# Redesigning a minibinder for a bacterial hemerythrin-like protein

A tryptophan, with its broad indole ring, is the most distinctive residue in a helical patch on our target, a bacterial hemerythrin-like domain-containing protein. An 81-residue minibinder is modelled against this patch. Every structure and effect described here is computed from structure predictions, not measured.

Target sequence: MPIVTWCDEFSVNVEEIDIQHQRMLELVNHLHSAVESCIDKDDLKTLLVDLVEFTRMHFSTEEQLMKKYDYPELAKHHREHRILLQYLGHLVTAVSNGKYPTFYSDYDVSTDWALLHITEHDISLGAFLNSKNVY

Starting binder: RLSAESRAIRRAFAALVSAFISEPSDERLDALERAFAEHVDDDEGLIDMASDQAAALEDNEEFREWGREYRRRLERILAAR

In silico complex, binder last:
Amino acid sequence: MPIVTWCDEFSVNVEEIDIQHQRMLELVNHLHSAVESCIDKDDLKTLLVDLVEFTRMHFSTEEQLMKKYDYPELAKHHREHRILLQYLGHLVTAVSNGKYPTFYSDYDVSTDWALLHITEHDISLGAFLNSKNVY
Amino acid sequence: RLSAESRAIRRAFAALVSAFISEPSDERLDALERAFAEHVDDDEGLIDMASDQAAALEDNEEFREWGREYRRRLERILAAR
């Protein structure tokens, strides 16, 4: 069962960001399903790394748009991006060290934290970009 | 497997962390500490979640002292149990 399903209410009304958010949700659901299926920890690490790398690329896309259009909250948003990436990196490290069974339930909640940041904070970015005629 | 109640607790806790990161203050750190103290006995998975959050803050130059203080508060609560 997917942990989160895309709905139009998640849209920030910027096509490139919405496409990347949808892809990110697909990766999150794949990882959740893999954890429920008790996959090997090396395969789990691979899926976590894929999510982290996609998240990094996605944040880079957002920050490039923020810079291009002089988004007033760029420094604040960048700070949140960096802390979320550091948190995800600690999850990868925990799995690499064989500690993931103790983080299984935390892993689901940590994924929800990243999604909460993306959906709540990125709505403000989307509205700003729309004011600059970026869709 | 997490119950619906435990998921709601962890989602609310994550929102408090997000609010703290967005605009750090003693008041928001106090809210995090209270939420941890109120729920950790009912959901011990919060221990690892909060520890990983403290580590992420400690690794960030801007938040390092906040992360250290957050970890101290968590450890005090855990020691009192």

The tryptophan is target Trp113, and the binder approaches it and its neighbours with helices 1, 3 and 4. Each trial makes replacements in the incumbent, the best design so far, and is judged against it.

## Trial 1: Ala55 to Leu and Phe63 to Asp

This variant is predicted to be less able to bind the target. In the incumbent, Ala55 in helix 3 rests against target His90, and Phe63 in helix 4 covers target Arg79 and Ile83. The variant cannot be placed reliably, so either crowding by leucine or loss of the aromatic ring could be responsible.

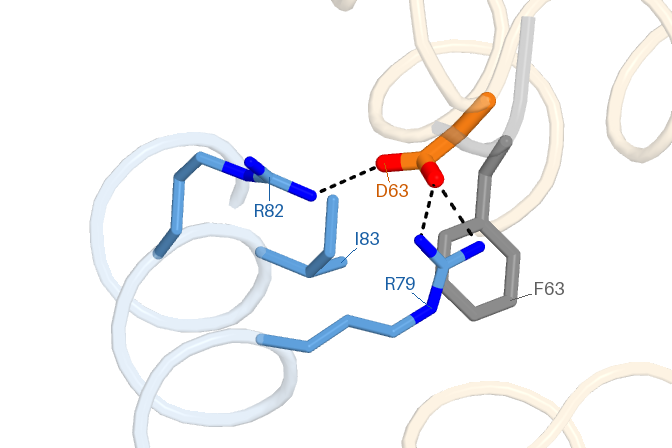
Phe63 to Asp beside target Arg79, Arg82 and Ile83, with the old side chain gray, the new one orange and target residues blue. Only one of the repeated predictions is pictured each time, with dashes for its possible hydrogen bonds; the text goes by what most predictions agree on, which may be fewer bonds.

## Trial 2: Gln53 to Tyr and Glu62 to Arg

Introduce these replacements and predicted binding declines sharply. Gln53 in helix 3 lies against target Tyr87 and Trp113, while Glu62 in helix 4 forms a salt bridge with target Arg79. The variant's position is uncertain, but arginine facing arginine would be expected to repel, and tyrosine may be too bulky.

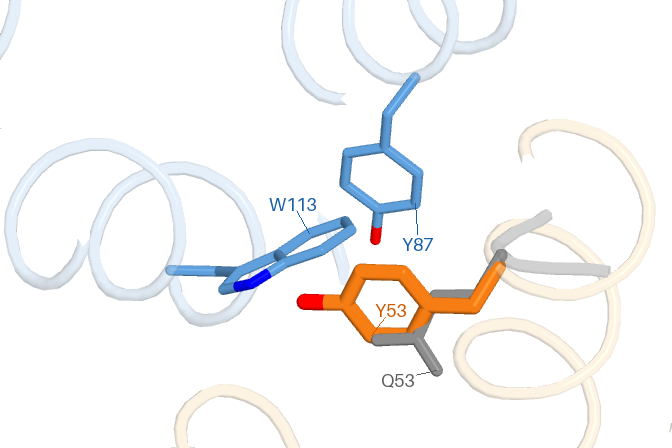
Gln53 to Tyr near target Tyr87 and Trp113, with the variant laid onto the earlier design's pose.

## Trial 3: Asn60 to Asp

This replacement greatly strengthens predicted binding. Asn60, in the loop between helices 3 and 4, touches target Ile83. Aspartate has nearly the same shape and keeps that contact, while its charge adds a salt bridge to target Arg82. Binder Glu62 now pairs with Arg82 too, although binder Arg1 loses its bridge to target Glu36. Matching the charge of Arg82 probably explains the gain, and the variant becomes the incumbent.

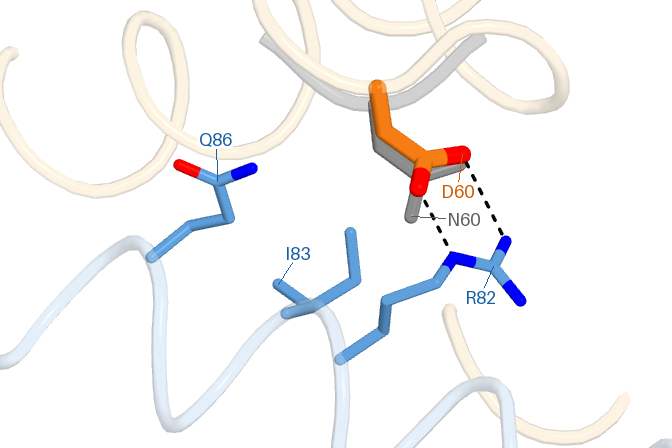
Asn60 to Asp with target Arg82, Ile83 and Gln86.

## Trial 4: Ala14 to Val and Glu65 to Asp

The computed effect on binding is an improvement. Ala14 in helix 1 only grazes target Leu116, whereas the branched valine reaches Trp113. Position 65 in helix 4 makes no lasting contact in either form. Nonpolar packing against the indole is the likelier cause, though neither replacement is tested alone. Both are carried forward.

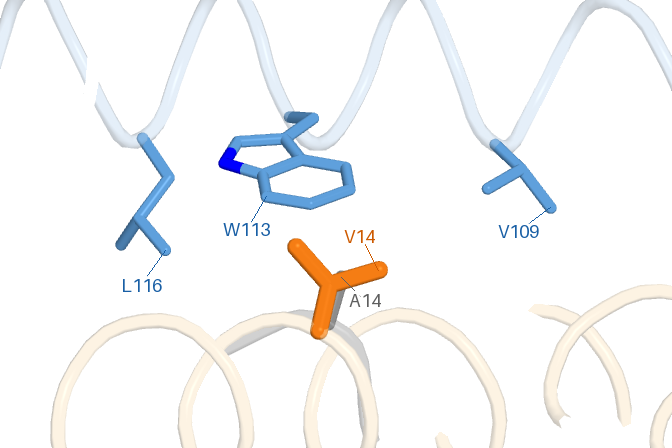
Ala14 to Val with target Val109, Trp113 and Leu116.

## Trial 5: Ala55 to Gln and Asp60 to Phe

This variant is expected to be far less able to bind, and it has no dependable modelled position. Phenylalanine cannot supply the loop's salt bridge to target Arg82, and glutamine adds bulk where alanine meets target His90. Either could contribute.

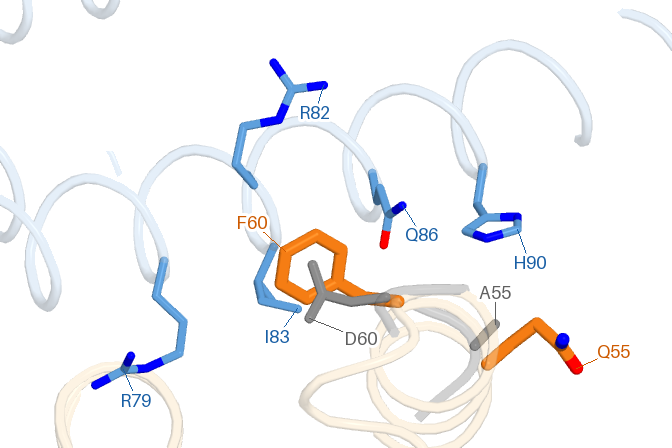
Asp60 to Phe and Ala55 to Gln with target Arg79, Arg82, Ile83, Gln86 and His90.

## Trial 6: Glu62 to Val

Make this replacement and predicted binding declines. Glutamate lies along target Arg79 and forms salt bridges with both Arg79 and Arg82. The short, neutral valine merely brushes Arg82. Since nothing else is replaced, we can infer that this position benefits from glutamate's charge and reach.

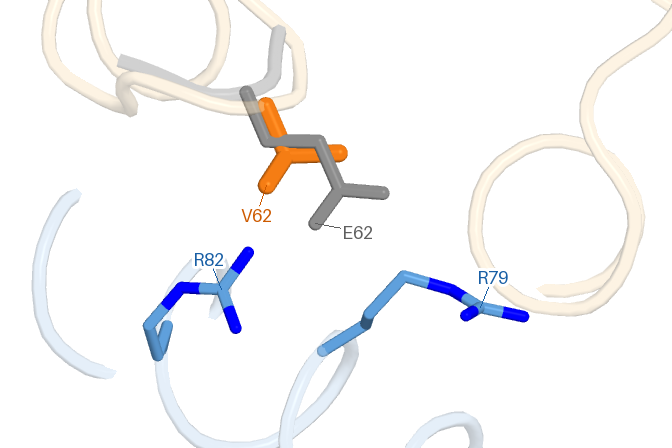
Glu62 to Val with target Arg79 and Arg82.

## Trial 7: Met49 to Ile and Asp52 to Ser

These helix 3 replacements strengthen predicted binding. Isoleucine keeps methionine's contact with target Val109 and adds Ser105. Serine stays against target Tyr87 and gains a hydrogen bond to Asp106, an acidic partner better suited to a hydroxyl than to another carboxylate. In helix 1, binder Arg10 gains a salt bridge to target Asp108, and both Arg10 and Val14 settle against Val109. The credit cannot be divided, and both replacements join the incumbent.

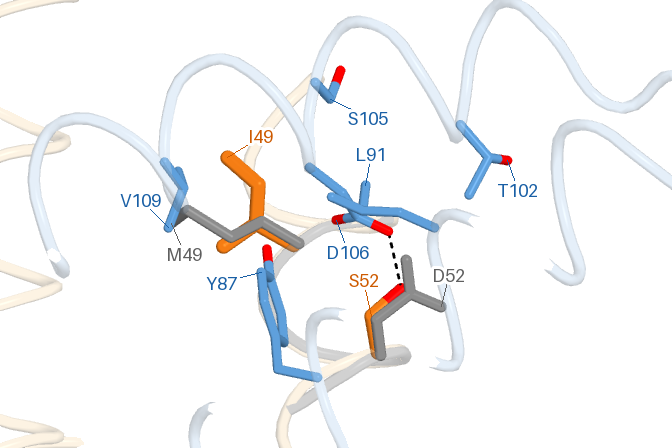
Asp52 to Ser and Met49 to Ile with target Tyr87, Thr102, Ser105, Asp106 and Val109.

## Trial 8: Ile21 to Met and Ser52 to Met

The modelled effect on binding is a reduction. Ile21 in helix 1 nestles among target Arg79, Glu80, Ile83 and Trp113, with a backbone hydrogen bond to Arg79. Methionine retains only Glu80 and Ile83. Met52 spreads from target Tyr87 to His90, Leu91 and Pro101 but gives up the bond to Asp106. The wider nonpolar contact apparently fails to repay these losses, and the incumbent stays.

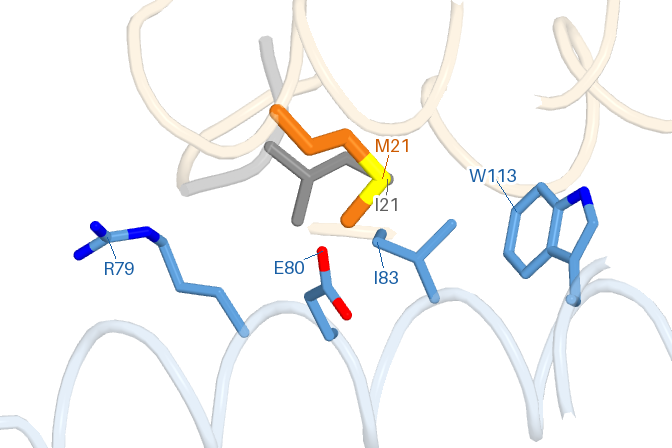
Ile21 to Met with target Arg79, Glu80, Ile83 and Trp113.

## Trial 9: Leu2 to Arg and Ala56 to Thr

This variant is predicted to bind less well. In the N-terminal loop, arginine turns a glancing contact with target Asp108 into a salt bridge. In helix 3, threonine keeps alanine's contacts with target Gln86 and Tyr87 and hydrogen-bonds to His90. Binder Ala55 loses His90, however, and Arg10 loses target Val109. The new bonds may come at the expense of fit, but the contacts do not settle the matter.

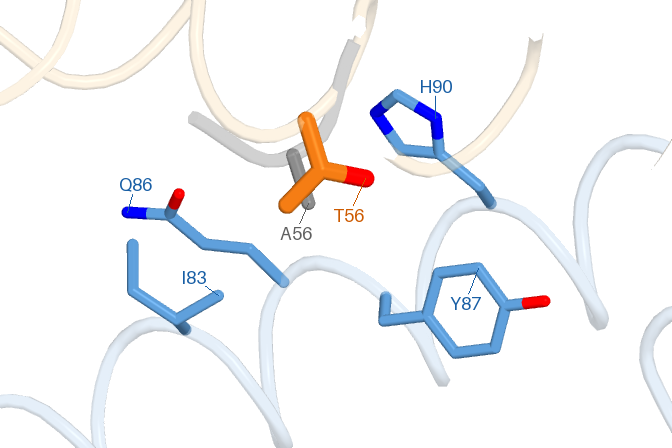
Ala56 to Thr with target Ile83, Gln86, Tyr87 and His90.

## Trial 10: Glu23 to Phe and Ala56 to Leu

With these replacements comes a decline in predicted binding. Glu23, in the loop after helix 1, forms a salt bridge with target Lys76; phenylalanine keeps only the packing. Leu56 extends its contacts to target Ile83, His90 and Trp113, yet binder Arg10 loses Asp108 and Val109. The lost charge pair, or a shift caused by the larger leucine, could explain the result.

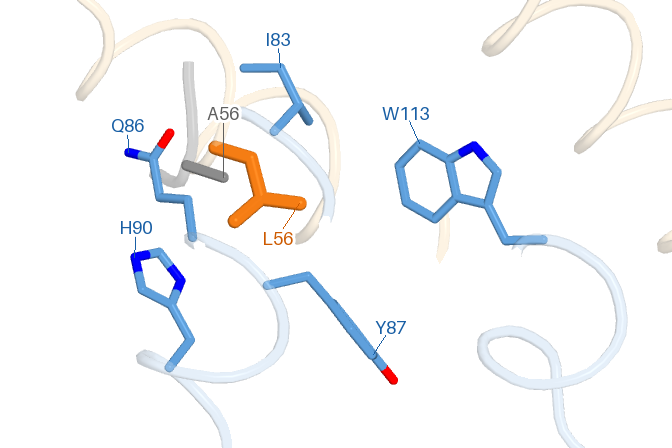
Ala56 to Leu with target Ile83, Gln86, Tyr87, His90 and Trp113.

## Trial 11: Ser52 to Val and Phe63 to Asn

This pair greatly weakens predicted binding. Val52 touches target Tyr87 and His90 but has no hydroxyl to offer Asp106. Asn63 only skims target Arg79, Arg82 and Ile83, where phenylalanine lay firmly on Arg79 and Ile83. Losing a hydrogen bond in helix 3 and a nonpolar cover in helix 4 together probably accounts for the large effect.

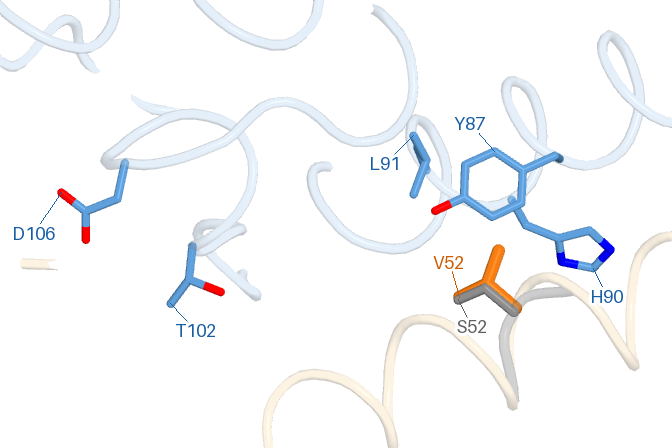
Ser52 to Val with target Tyr87, His90, Leu91, Thr102 and Asp106.

## Trial 12: Phe63 to Tyr

The computed effect is a reduction in binding. Tyrosine preserves the packing on target Arg79 and Ile83 and adds a hydrogen bond to Arg79, so the contacts alone do not explain the loss. One possibility, consistent with the aspartate and asparagine variants, is that polar groups are costly here. Phenylalanine stays.

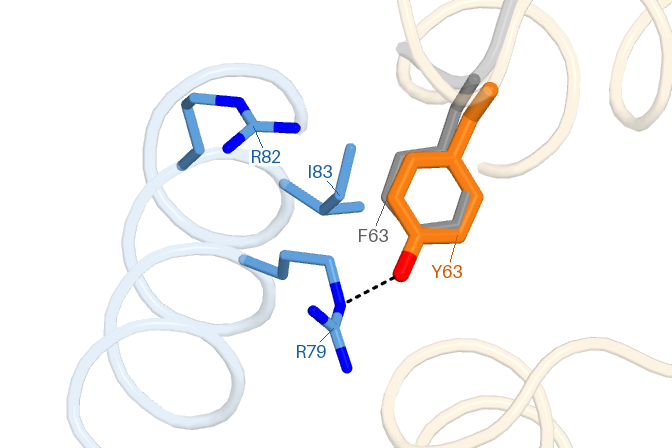
Phe63 to Tyr with target Arg79, Arg82 and Ile83.

## Trial 13: Ile49 to Met and Gln53 to Glu

This variant is expected to be less able to bind. Restoring methionine keeps target Val109 but loses Ser105, and binder Arg10 parts from Asp108 and Val109. Glu53 touches target Tyr87 as glutamine does, but its charge finds no partner. The pattern suggests that isoleucine helps seat this region, although Glu53 may share the blame.

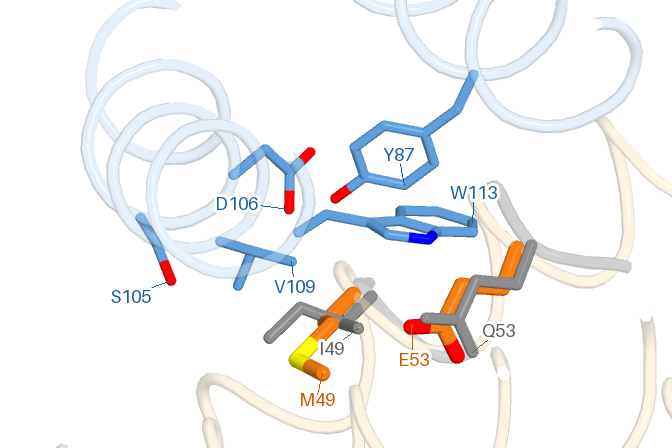
Ile49 to Met and Gln53 to Glu with target Tyr87, Ser105, Asp106, Val109 and Trp113.

## Trial 14: Val17 to Leu and Ala56 to Glu

Introduce this pair and predicted binding falls steeply. Leu17 in helix 1 rests on target Trp113 as valine does. Glu56 keeps target Gln86 and Tyr87 and adds hydrogen bonds to Gln86. Elsewhere, binder Arg10 loses Asp108 and Val109, and Asp48 loses target Thr102. The larger side chains may unsettle the fit, though the local contacts give no clear cause.

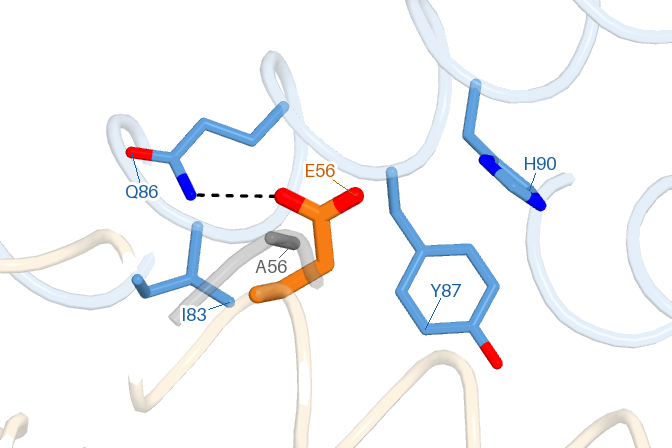
Ala56 to Glu with target Ile83, Gln86, Tyr87 and His90.

## Trial 15: Arg1 to Glu and Ser18 to Glu

These replacements markedly weaken predicted binding. The N-terminal residue makes no persistent contact before or after. Ser18 in helix 1 hydrogen-bonds to target Glu80, whereas glutamate reaches Leu116 and bonds to His121 but brings its negative charge close to Glu80. Binder Ser52 also loses its bond to Asp106. Repulsion from Glu80 is the most plausible cause.

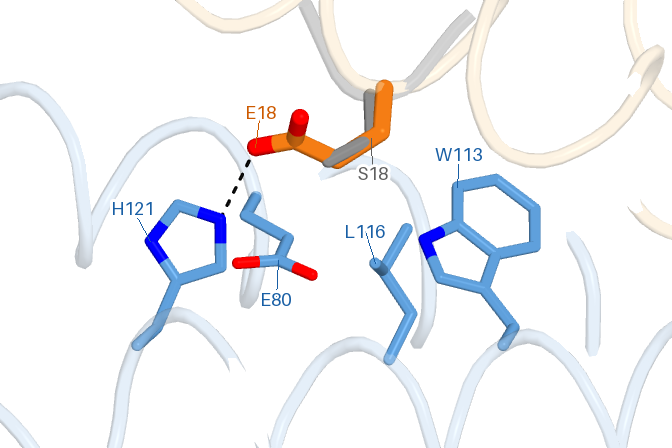
Ser18 to Glu with target Glu80, Trp113, Leu116 and His121.

## Trial 16: Ile21 to Leu and Glu23 to Gly

The modelled effect is weaker binding. Leucine preserves most of isoleucine's contacts, including the backbone hydrogen bond, but no longer packs against target Arg79. Glycine abandons target Lys76 entirely and may loosen the loop. Both losses echo earlier trials, and neither is isolated.

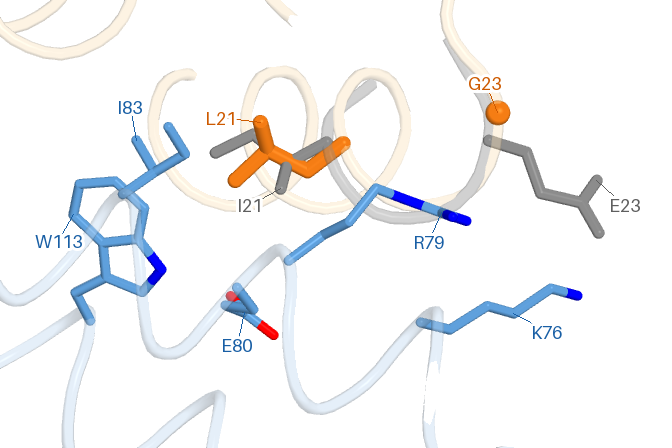
Ile21 to Leu and Glu23 to Gly with target Lys76, Arg79, Glu80, Ile83 and Trp113.

## Trial 17: Arg10 to Glu and Ala15 to Ile

This helix 1 variant is predicted to be less able to bind. Arg10 pairs with target Asp108 and lies on Val109, whereas glutamate makes only faint contact with Ser105 and Val109. Ile15 packs on target Leu116, which alanine hardly reaches, and binder Arg7 takes over Asp108. These gains seem insufficient to offset reversing a charge beside an acidic surface.

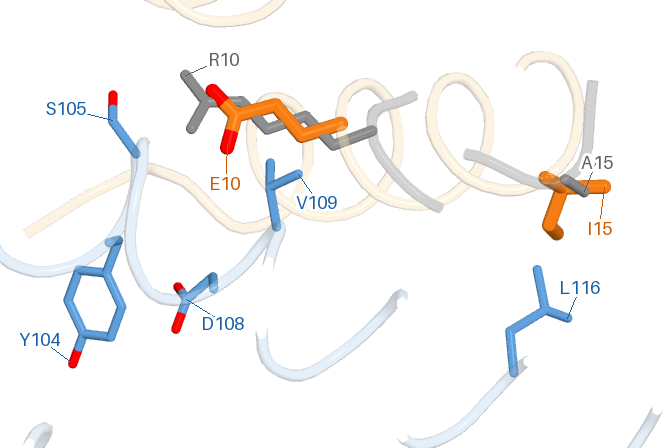
Arg10 to Glu and Ala15 to Ile with target Ser105, Asp108, Val109 and Leu116.

## Trial 18: Ile49 to Met and Ser52 to Phe

These replacements bring a large decline in predicted binding, and the variant cannot be positioned with confidence. Phenylalanine removes the hydroxyl that bonds to target Asp106 and may crowd Tyr87. Methionine at position 49 has previously failed to reach target Ser105, which may add to the cost.

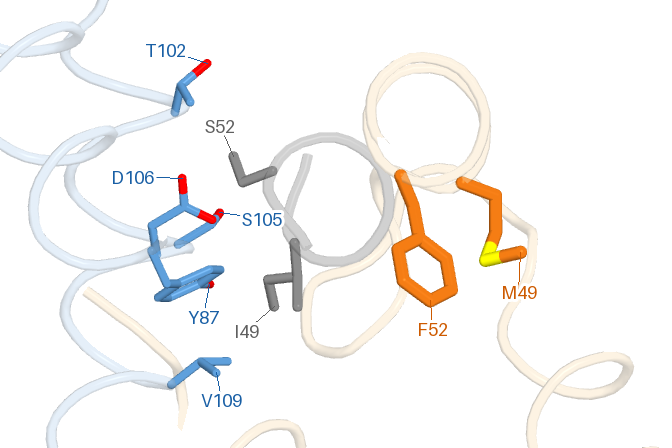
Ile49 to Met and Ser52 to Phe near target Tyr87, Ser105, Asp106 and Val109, with the variant laid onto the earlier design's pose.

## What the target wants from a binder

The best design comes from trial 7 and carries Ala14 to Val, Met49 to Ile, Asp52 to Ser, Asn60 to Asp and Glu65 to Asp. Its interface is modelled with confidence, and its predicted binding is far better than that of the starting binder.

Final binder: RLSAESRAIRRAFVALVSAFISEPSDERLDALERAFAEHVDDDEGLIDIASSQAAALEDDEEFRDWGREYRRRLERILAAR

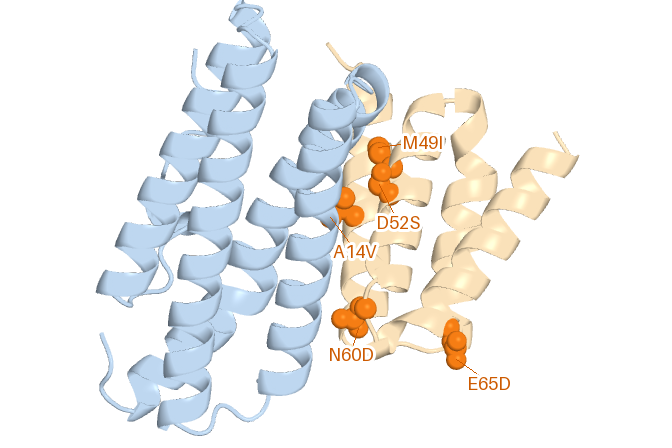
The final complex, with the target pale blue, the binder pale orange and side chains that differ from the start shown as orange spheres.

The predictions favor opposite charges at the two ends of the site. At the basic end, binder Asp60 and Glu62 meet target Arg82, Glu62 also meets Arg79, and Glu23 meets Lys76. At the acidic end, binder Arg10 and Arg11 meet target Asp108 and Asp112.

Between these ends, they favor compact, branched side chains: binder Val14, Val17, Ile21 and Ile49 over the surface formed by target Ile83, Val109 and Trp113. Phe63 supplies a nonpolar ring against target Arg79 and Ile83. Small hydroxyls suit binder positions 18 and 52, facing target Glu80 and Asp106, and alanine suits positions 55 and 56, facing His90, Gln86 and Tyr87.

The predictions discourage like charges at positions 10, 18 and 62, polar groups at 63, and added bulk at 52, 55 and 56, even when it brings new contacts. The evidence is firmest for Asp60, Glu62 and Phe63, each tested by a single replacement. The other preferences are inferred from paired replacements or modelled contacts.